The target is a bacterial DUF6876 domain-containing protein.

Target sequence: MQTTDINGNTELKTALAGFQGSEQYYRHWLRNIVYTEGVKYLADTAGAYWLIDIVASAQSVPQLKGESFQTWILDVYPDHHAKVYATDGNTTTLYSQEIPYTDFPLDSIKLFLADNVLLLPSEY

Starting nanobody, numbered sequentially along the chain: QLQLVESGGGLVQAGGSLRLSCTASGSTDIMGWFRQGPGKEREFVAYIIIGVSITYYADSVKGRFTISRDNAKNTLYLQMNSLKSEDTAVYYCAAYDYYYLEKPVWGKGTRVTVSS

Co-folded model of the target and the binder:
């Protein structure tokens, strides 16, 4: 079903852009990262708590240890498979994970992990 | 109220294998294994993100342990191969539900002792 509802995607993108910072932080259950109000909104609205889980889980990977700033990107393809990957803020991919299926409503999303705080770009 | 019951612990010689089981009384979003060795803090072993079927392992167990799940039985497994004395610990099952639980639910644990 092609319901990448242009209005729905636009509404979500607009809402995410409205997060300019965060007064409250939420601790991931692994206790190694926290996330902002904007990321919580994303997870609740898009059913994407699993994306936060992937970011938190990957922090034990040697390639990411010691990386105080990470860019995390989720790309979702027309057949609903997806790829999540992290860079050091440059073009070098440090971690990549294939996702066989997701109903995530956007074609792509970017998050930053800065000093163990996961945030939207608009909150940085 | 979610309940977790572990089983499968025991005494095994180094190099041997054990399989742990954990049955949940209901559905969850994440299930995993943690362990606490003598005089140590509880540490992560492995878990699965159920909705996307993605698994993660602590470095110390990669290649030796395999986590898996029987969705029909709400049962999580940990296959432990090539066991070492440092794997001696009480192994705890944990589960988390994004919307209904503020904290993970823990089982009572199952003891694994690896003798050399």

All structures and effects described here are a model's predictions, plausible but untested by experiment.

Trial 1 makes the edit Y98M in the binder's CDR3, and predicted affinity decreases sharply. In the starting design, Tyr98 lies against the target's helical residues Tyr49 and Asp53 and forms a hydrogen bond to Asp53. With methionine, the binder has no reliable placement on the target. Methionine offers neither a flat ring nor a hydroxyl, and either loss could matter.

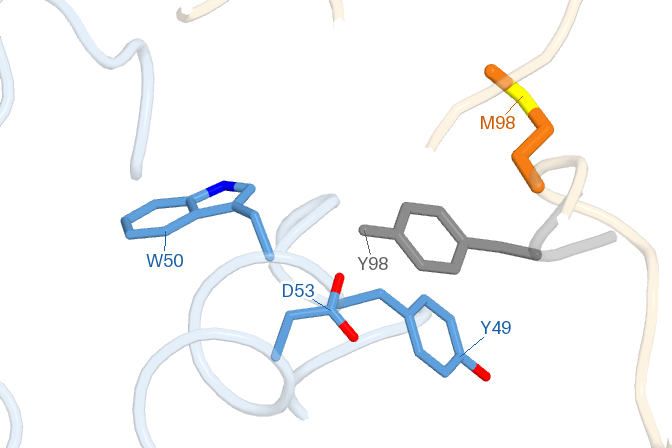
Y98M laid onto the earlier pose, with the old side chain in gray, the new one in orange, and target residues Tyr49, Trp50 and Asp53 in blue. Here and below, any dashes link polar atoms that lie close in one sampled model; the description keeps to bonds found in a majority of the models.

Trial 2 tries I54Y in CDR2, and the variant is predicted to bind much more weakly. The binder's Ile54 rests on Gln97 in a target strand, whereas the tyrosine variant yields no dependable complex. A long aromatic side chain may fit poorly where a compact aliphatic one sits.

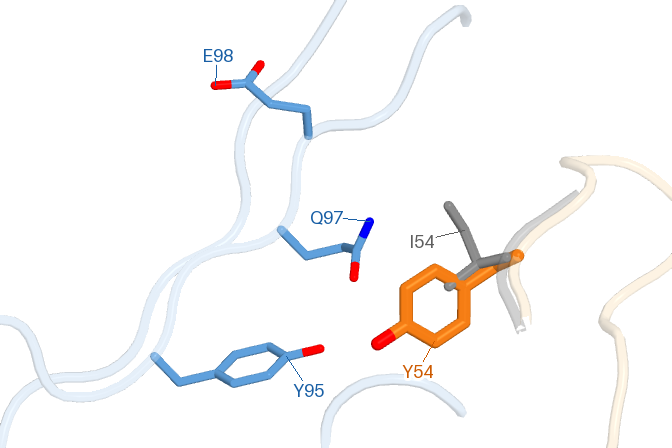
I54Y laid onto the earlier pose, beside target residues Tyr95, Gln97 and Glu98.

In trial 3, Y96S at the start of CDR3 greatly reduces predicted binding. The binder's Tyr96 packs against Trp29 in a target loop, and with serine the binding mode becomes uncertain. Serine keeps a hydroxyl but is far shorter, which suggests that the tryptophan needs the broad surface of the ring.

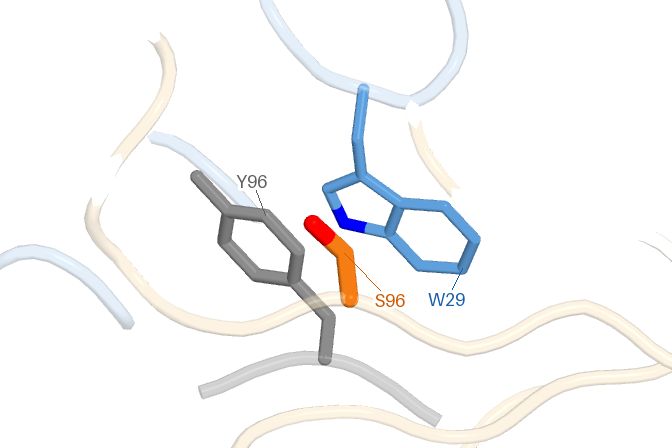
Y96S beside the target's Trp29.

Trial 4 makes the same substitution further along CDR3, Y100S, and predicted binding is essentially unchanged. Neither tyrosine nor serine holds a lasting contact with the target here, which probably explains why this ring is dispensable. The edit is not kept, and the starting design remains the running best.

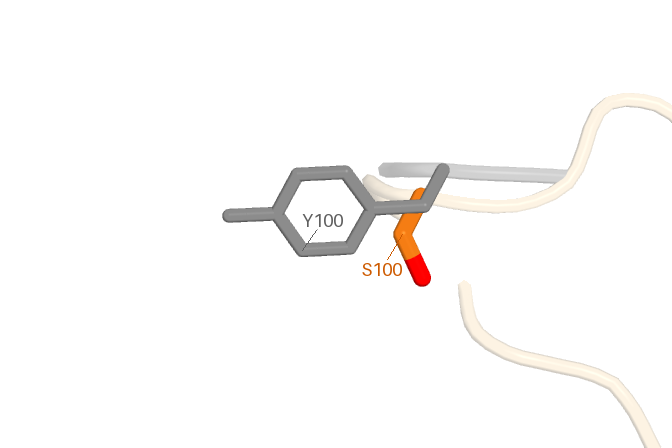
Y100S, with no target residue close enough to draw.

Trial 5 introduces D29S in CDR1, and predicted affinity increases greatly. The binder's residue 29 has no consistent target contact as either aspartate or serine, but elsewhere its Tyr98 gains a hydrogen bond to the target's His28. The effect therefore appears indirect: removing a negative charge may let the binding loops settle differently, or ease repulsion from acidic target residues. D29S is carried forward into the new running best.

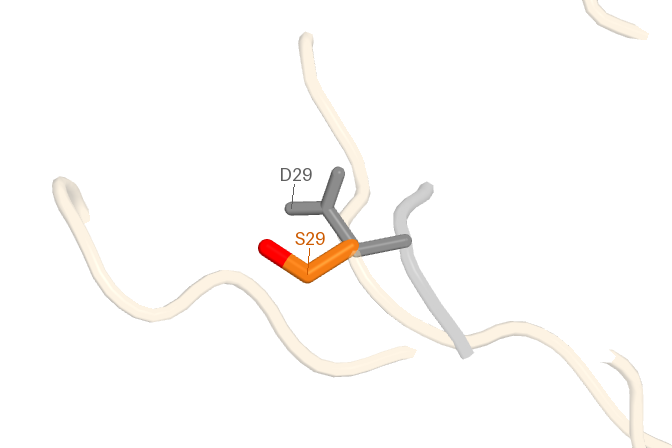
D29S, with no target residue near enough to show.

In trial 6, the framework edit Y47R makes predicted binding much weaker. The binder's Tyr47 packs against the target's Trp29 and hydrogen-bonds to its Ser57. Arginine keeps a bond to Ser57 but lies against the target's Leu30 instead of Trp29, while the binder's Tyr56 gains a hydrogen bond to the target's Tyr95. These new contacts apparently cannot replace an aromatic ring against the tryptophan.

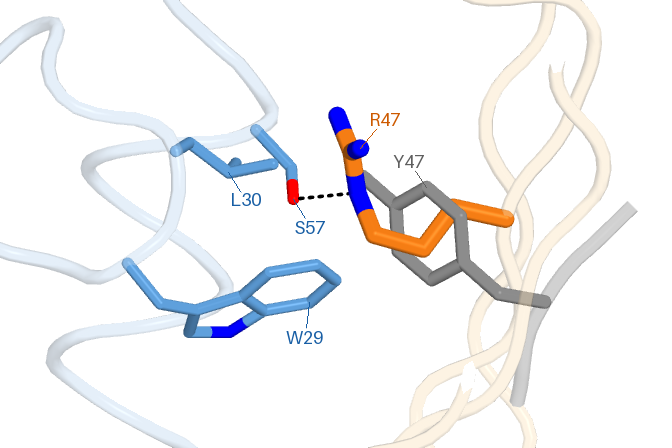
Y47R with target residues Trp29, Leu30 and Ser57.

Trial 7 tests I30F in CDR1, and predicted affinity is far lower. In the running best, the binder's Ile30 touches both Trp29 and Asp53 of the target, spanning loop and helix. Phenylalanine retains only the Trp29 contact. Its larger, flatter side chain probably fits this junction less well than branched isoleucine does.

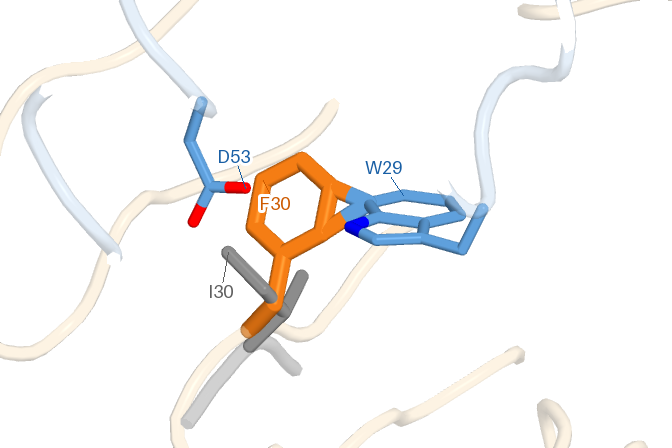
I30F with target residues Trp29 and Asp53.

Trial 8 returns to CDR2 with I54E, and predicted binding is greatly reduced. The binder's Ile54 sits against the target's Gln97, but the glutamate variant cannot be placed with confidence. A carboxylate is costly to shield from water at a packing site. Taken with I54Y, this suggests a preference for a compact, nonpolar side chain.

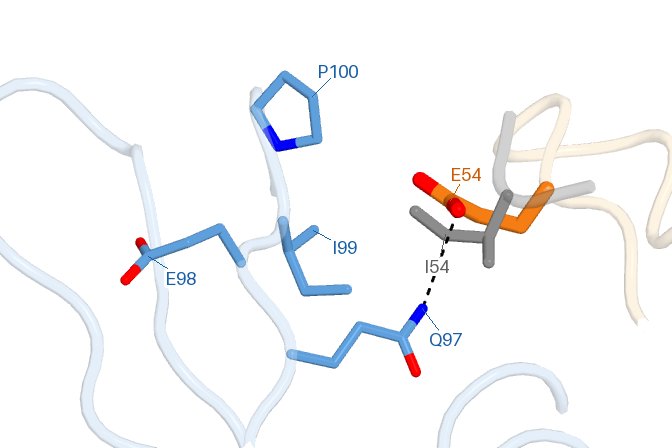
I54E with target residues Gln97, Glu98, Ile99 and Pro100.

Trial 9 repeats Y98M, now alongside D29S, and predicted affinity decreases steeply. In this background, the binder's Tyr98 hydrogen-bonds to the target's His28 and Asp53 and packs against its Trp29, Tyr49 and Asp53. Methionine again leaves the complex poorly defined, so D29S does not seem to relieve the dependence on tyrosine.

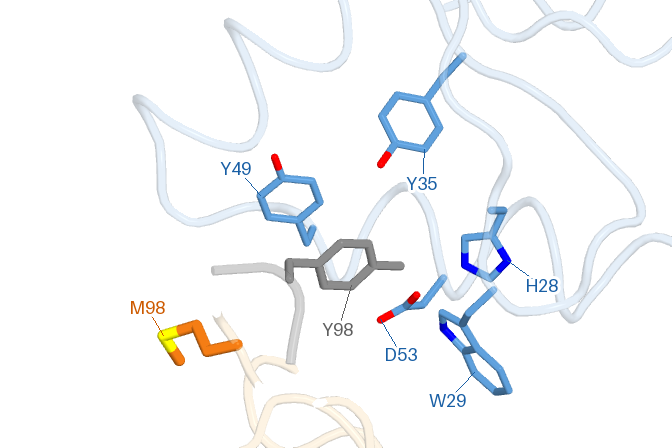
Y98M laid onto the earlier pose, among target residues His28, Trp29, Tyr35, Tyr49 and Asp53.

With Y98L in trial 10, the nanobody is predicted to bind far more weakly. No trustworthy arrangement emerges to replace the tyrosine's contacts with the target's loop and helix. Leucine supplies hydrophobic bulk, but its side chain cannot hydrogen-bond to the target's His28 or Asp53. Hydrophobicity alone appears insufficient for this partly polar site.

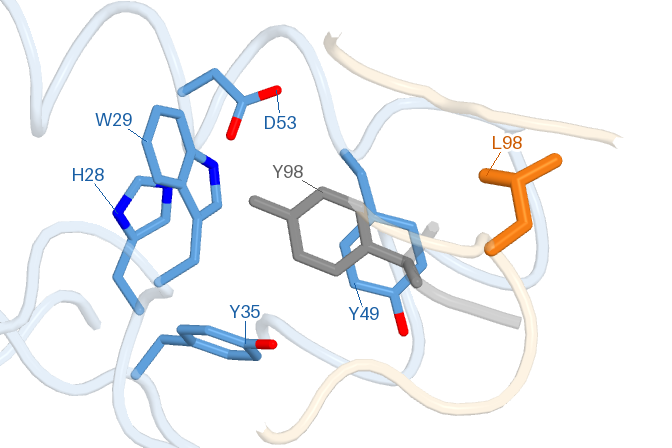
Y98L laid onto the earlier pose, among target residues His28, Trp29, Tyr35, Tyr49 and Asp53.

Trial 11 puts valine at the same position, Y98V, and predicted binding is much weaker. The model again finds no convincing way to seat the binder. Valine is short and probably cannot span the target residues that tyrosine reaches. Methionine, leucine and valine all remove ring and hydroxyl together, so these trials do not separate the value of the two.

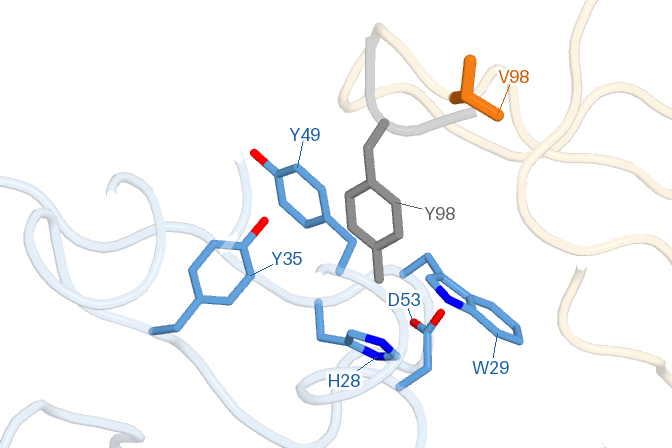
Y98V laid onto the earlier pose, among target residues His28, Trp29, Tyr35, Tyr49 and Asp53.

Trial 12 makes the framework edit Y47K, and predicted affinity is much lower. Where the binder's Tyr47 engages the target's Trp29 and Ser57, lysine gives no reliable complex to inspect. Both lysine and arginine exchange a neutral ring for a flexible, positively charged chain, so the site likely favors aromatic packing, tolerates that charge poorly, or both.

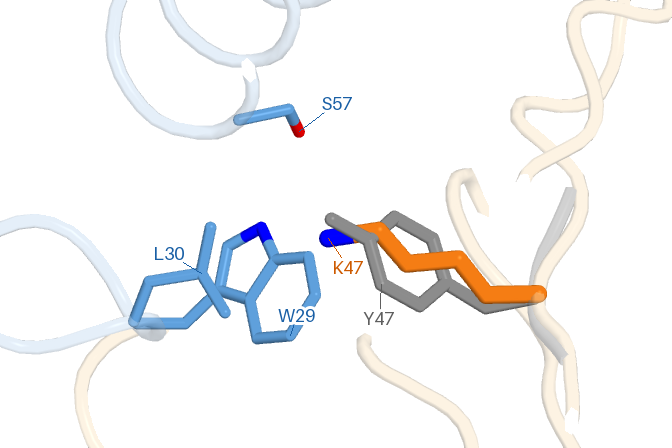
Y47K laid onto the earlier pose, beside target residues Trp29, Leu30 and Ser57.

In trial 13, E102D shortens an acidic side chain in CDR3, and predicted binding is sharply reduced. Neither residue makes a persistent target contact, yet the binder's Tyr98 loses its hydrogen bond to the target's His28 and its packing against Asp53. The binder's Tyr99 also loses its packing against the target's Tyr49. Glu102 may help hold CDR3 in shape, although the contacts do not show how.

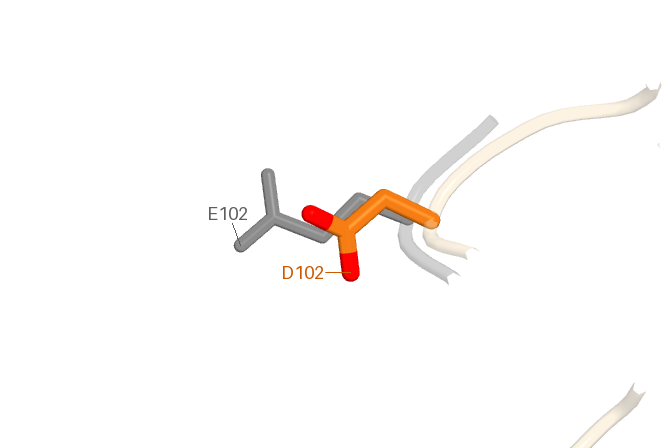
E102D, with no target residue close enough to draw.

Trial 14 tries I30T in CDR1, and predicted affinity decreases by a large margin. Threonine preserves the contact with the target's Trp29 and trades isoleucine's packing against Asp53 for a hydrogen bond to it. That bond may not repay the lost nonpolar surface and the cost of stripping water from polar groups. Together with I30F, this suggests that both shape and hydrophobicity matter here.

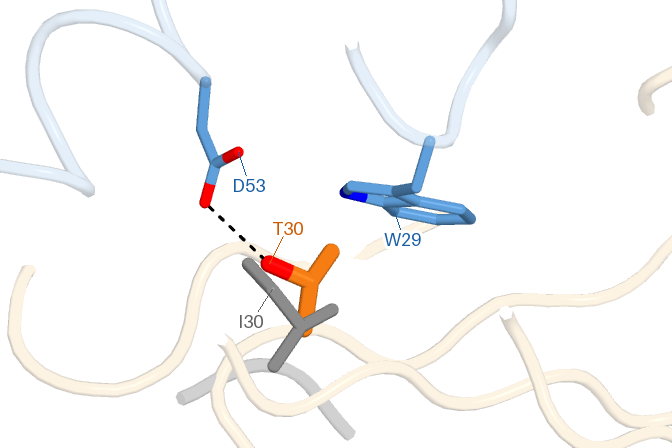
I30T with target residues Trp29 and Asp53.

Trial 15 enlarges a CDR3 ring with Y99W, and predicted binding is weaker. The binder's Tyr99 lies against the target's Tyr49, whereas tryptophan only grazes that residue and the target's Asp44. The bigger ring seems unable to settle as closely. The running best still carries D29S alone.

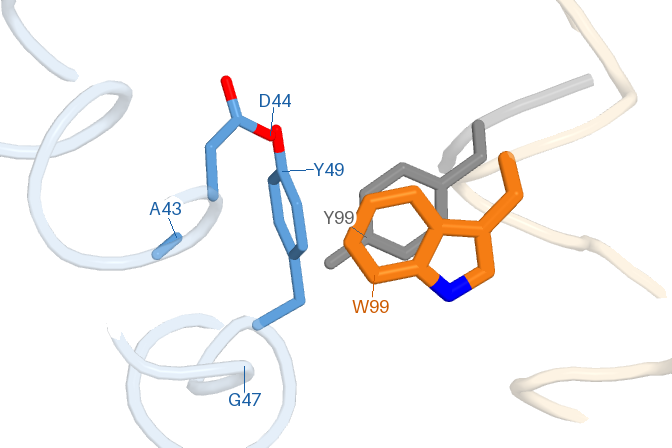
Y99W with target residues Ala43, Asp44, Gly47 and Tyr49.

Trial 16 makes the edit G51A in CDR2, and predicted binding is improved. The binder's Gly51 has no stable target contact, while alanine packs against Trp50 on the target's helix. The binder's Ile54 also gains a contact with the target's Ile99. The added methyl group plausibly fills a small hydrophobic gap, and it may steady the loop as well. G51A is carried forward.

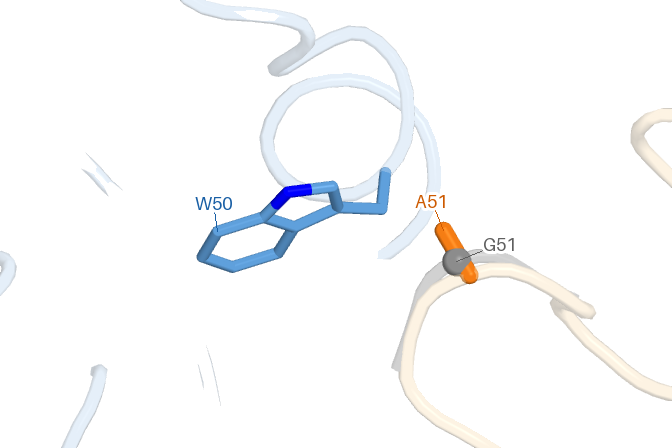
G51A beside the target's Trp50.

The best design overall combines D29S and G51A. It is predicted to bind far more tightly than the starting nanobody, and its interface is modelled with confidence.

Final sequence: QLQLVESGGGLVQAGGSLRLSCTASGSTSIMGWFRQGPGKEREFVAYIIIAVSITYYADSVKGRFTISRDNAKNTLYLQMNSLKSEDTAVYYCAAYDYYYLEKPVWGKGTRVTVSS

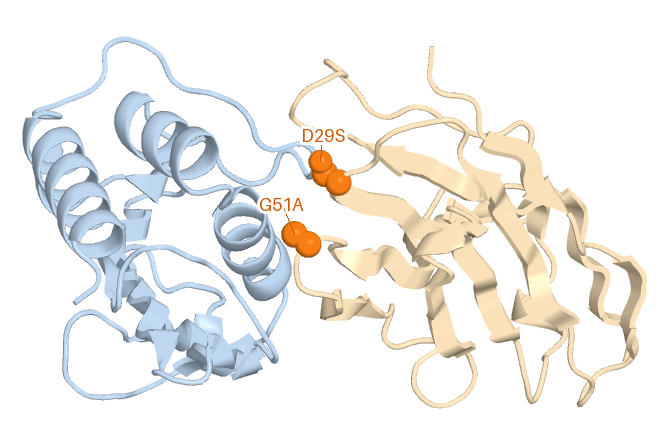
The whole final complex, with the target in pale blue, the binder in pale orange, and the side chains changed by D29S and G51A as orange spheres.

The predictions favor a binder that surrounds the target's Trp29 with aromatic and aliphatic side chains, here Ile30, Tyr47, Tyr96 and Tyr98. Tyrosine suits binder positions 47 and 98, where it combines packing with hydrogen bonds: to the target's Ser57 from 47, and to its His28 and Asp53 from 98. Position 96 appears to need its ring, and position 30 a branched, nonpolar side chain. At position 99, tyrosine is preferred to tryptophan against the target's Tyr49.

In CDR2, the predictions favor compact hydrophobic residues. The binder's Ile49, Ala51 and Val52 cover the target's Trp50, and its Ile54 lies on the strand at Gln97 and Ile99. Ile49 and Val52 are untested, as is the binder's Tyr56 against the target's Ser57. Away from direct contact, serine is favored over aspartate at binder position 29 and glutamate over aspartate at 102, while position 100 accepts serine in the starting design.

The changes to avoid in the binder, on these predictions, are aliphatic replacements at 98, positive charges at 47, shrinking 96 to serine, and aromatic or polar substitutes for the isoleucines at 30 and 54. An extra hydrogen bond is not favored where it comes at the expense of packing against the target's Trp29 or Asp53.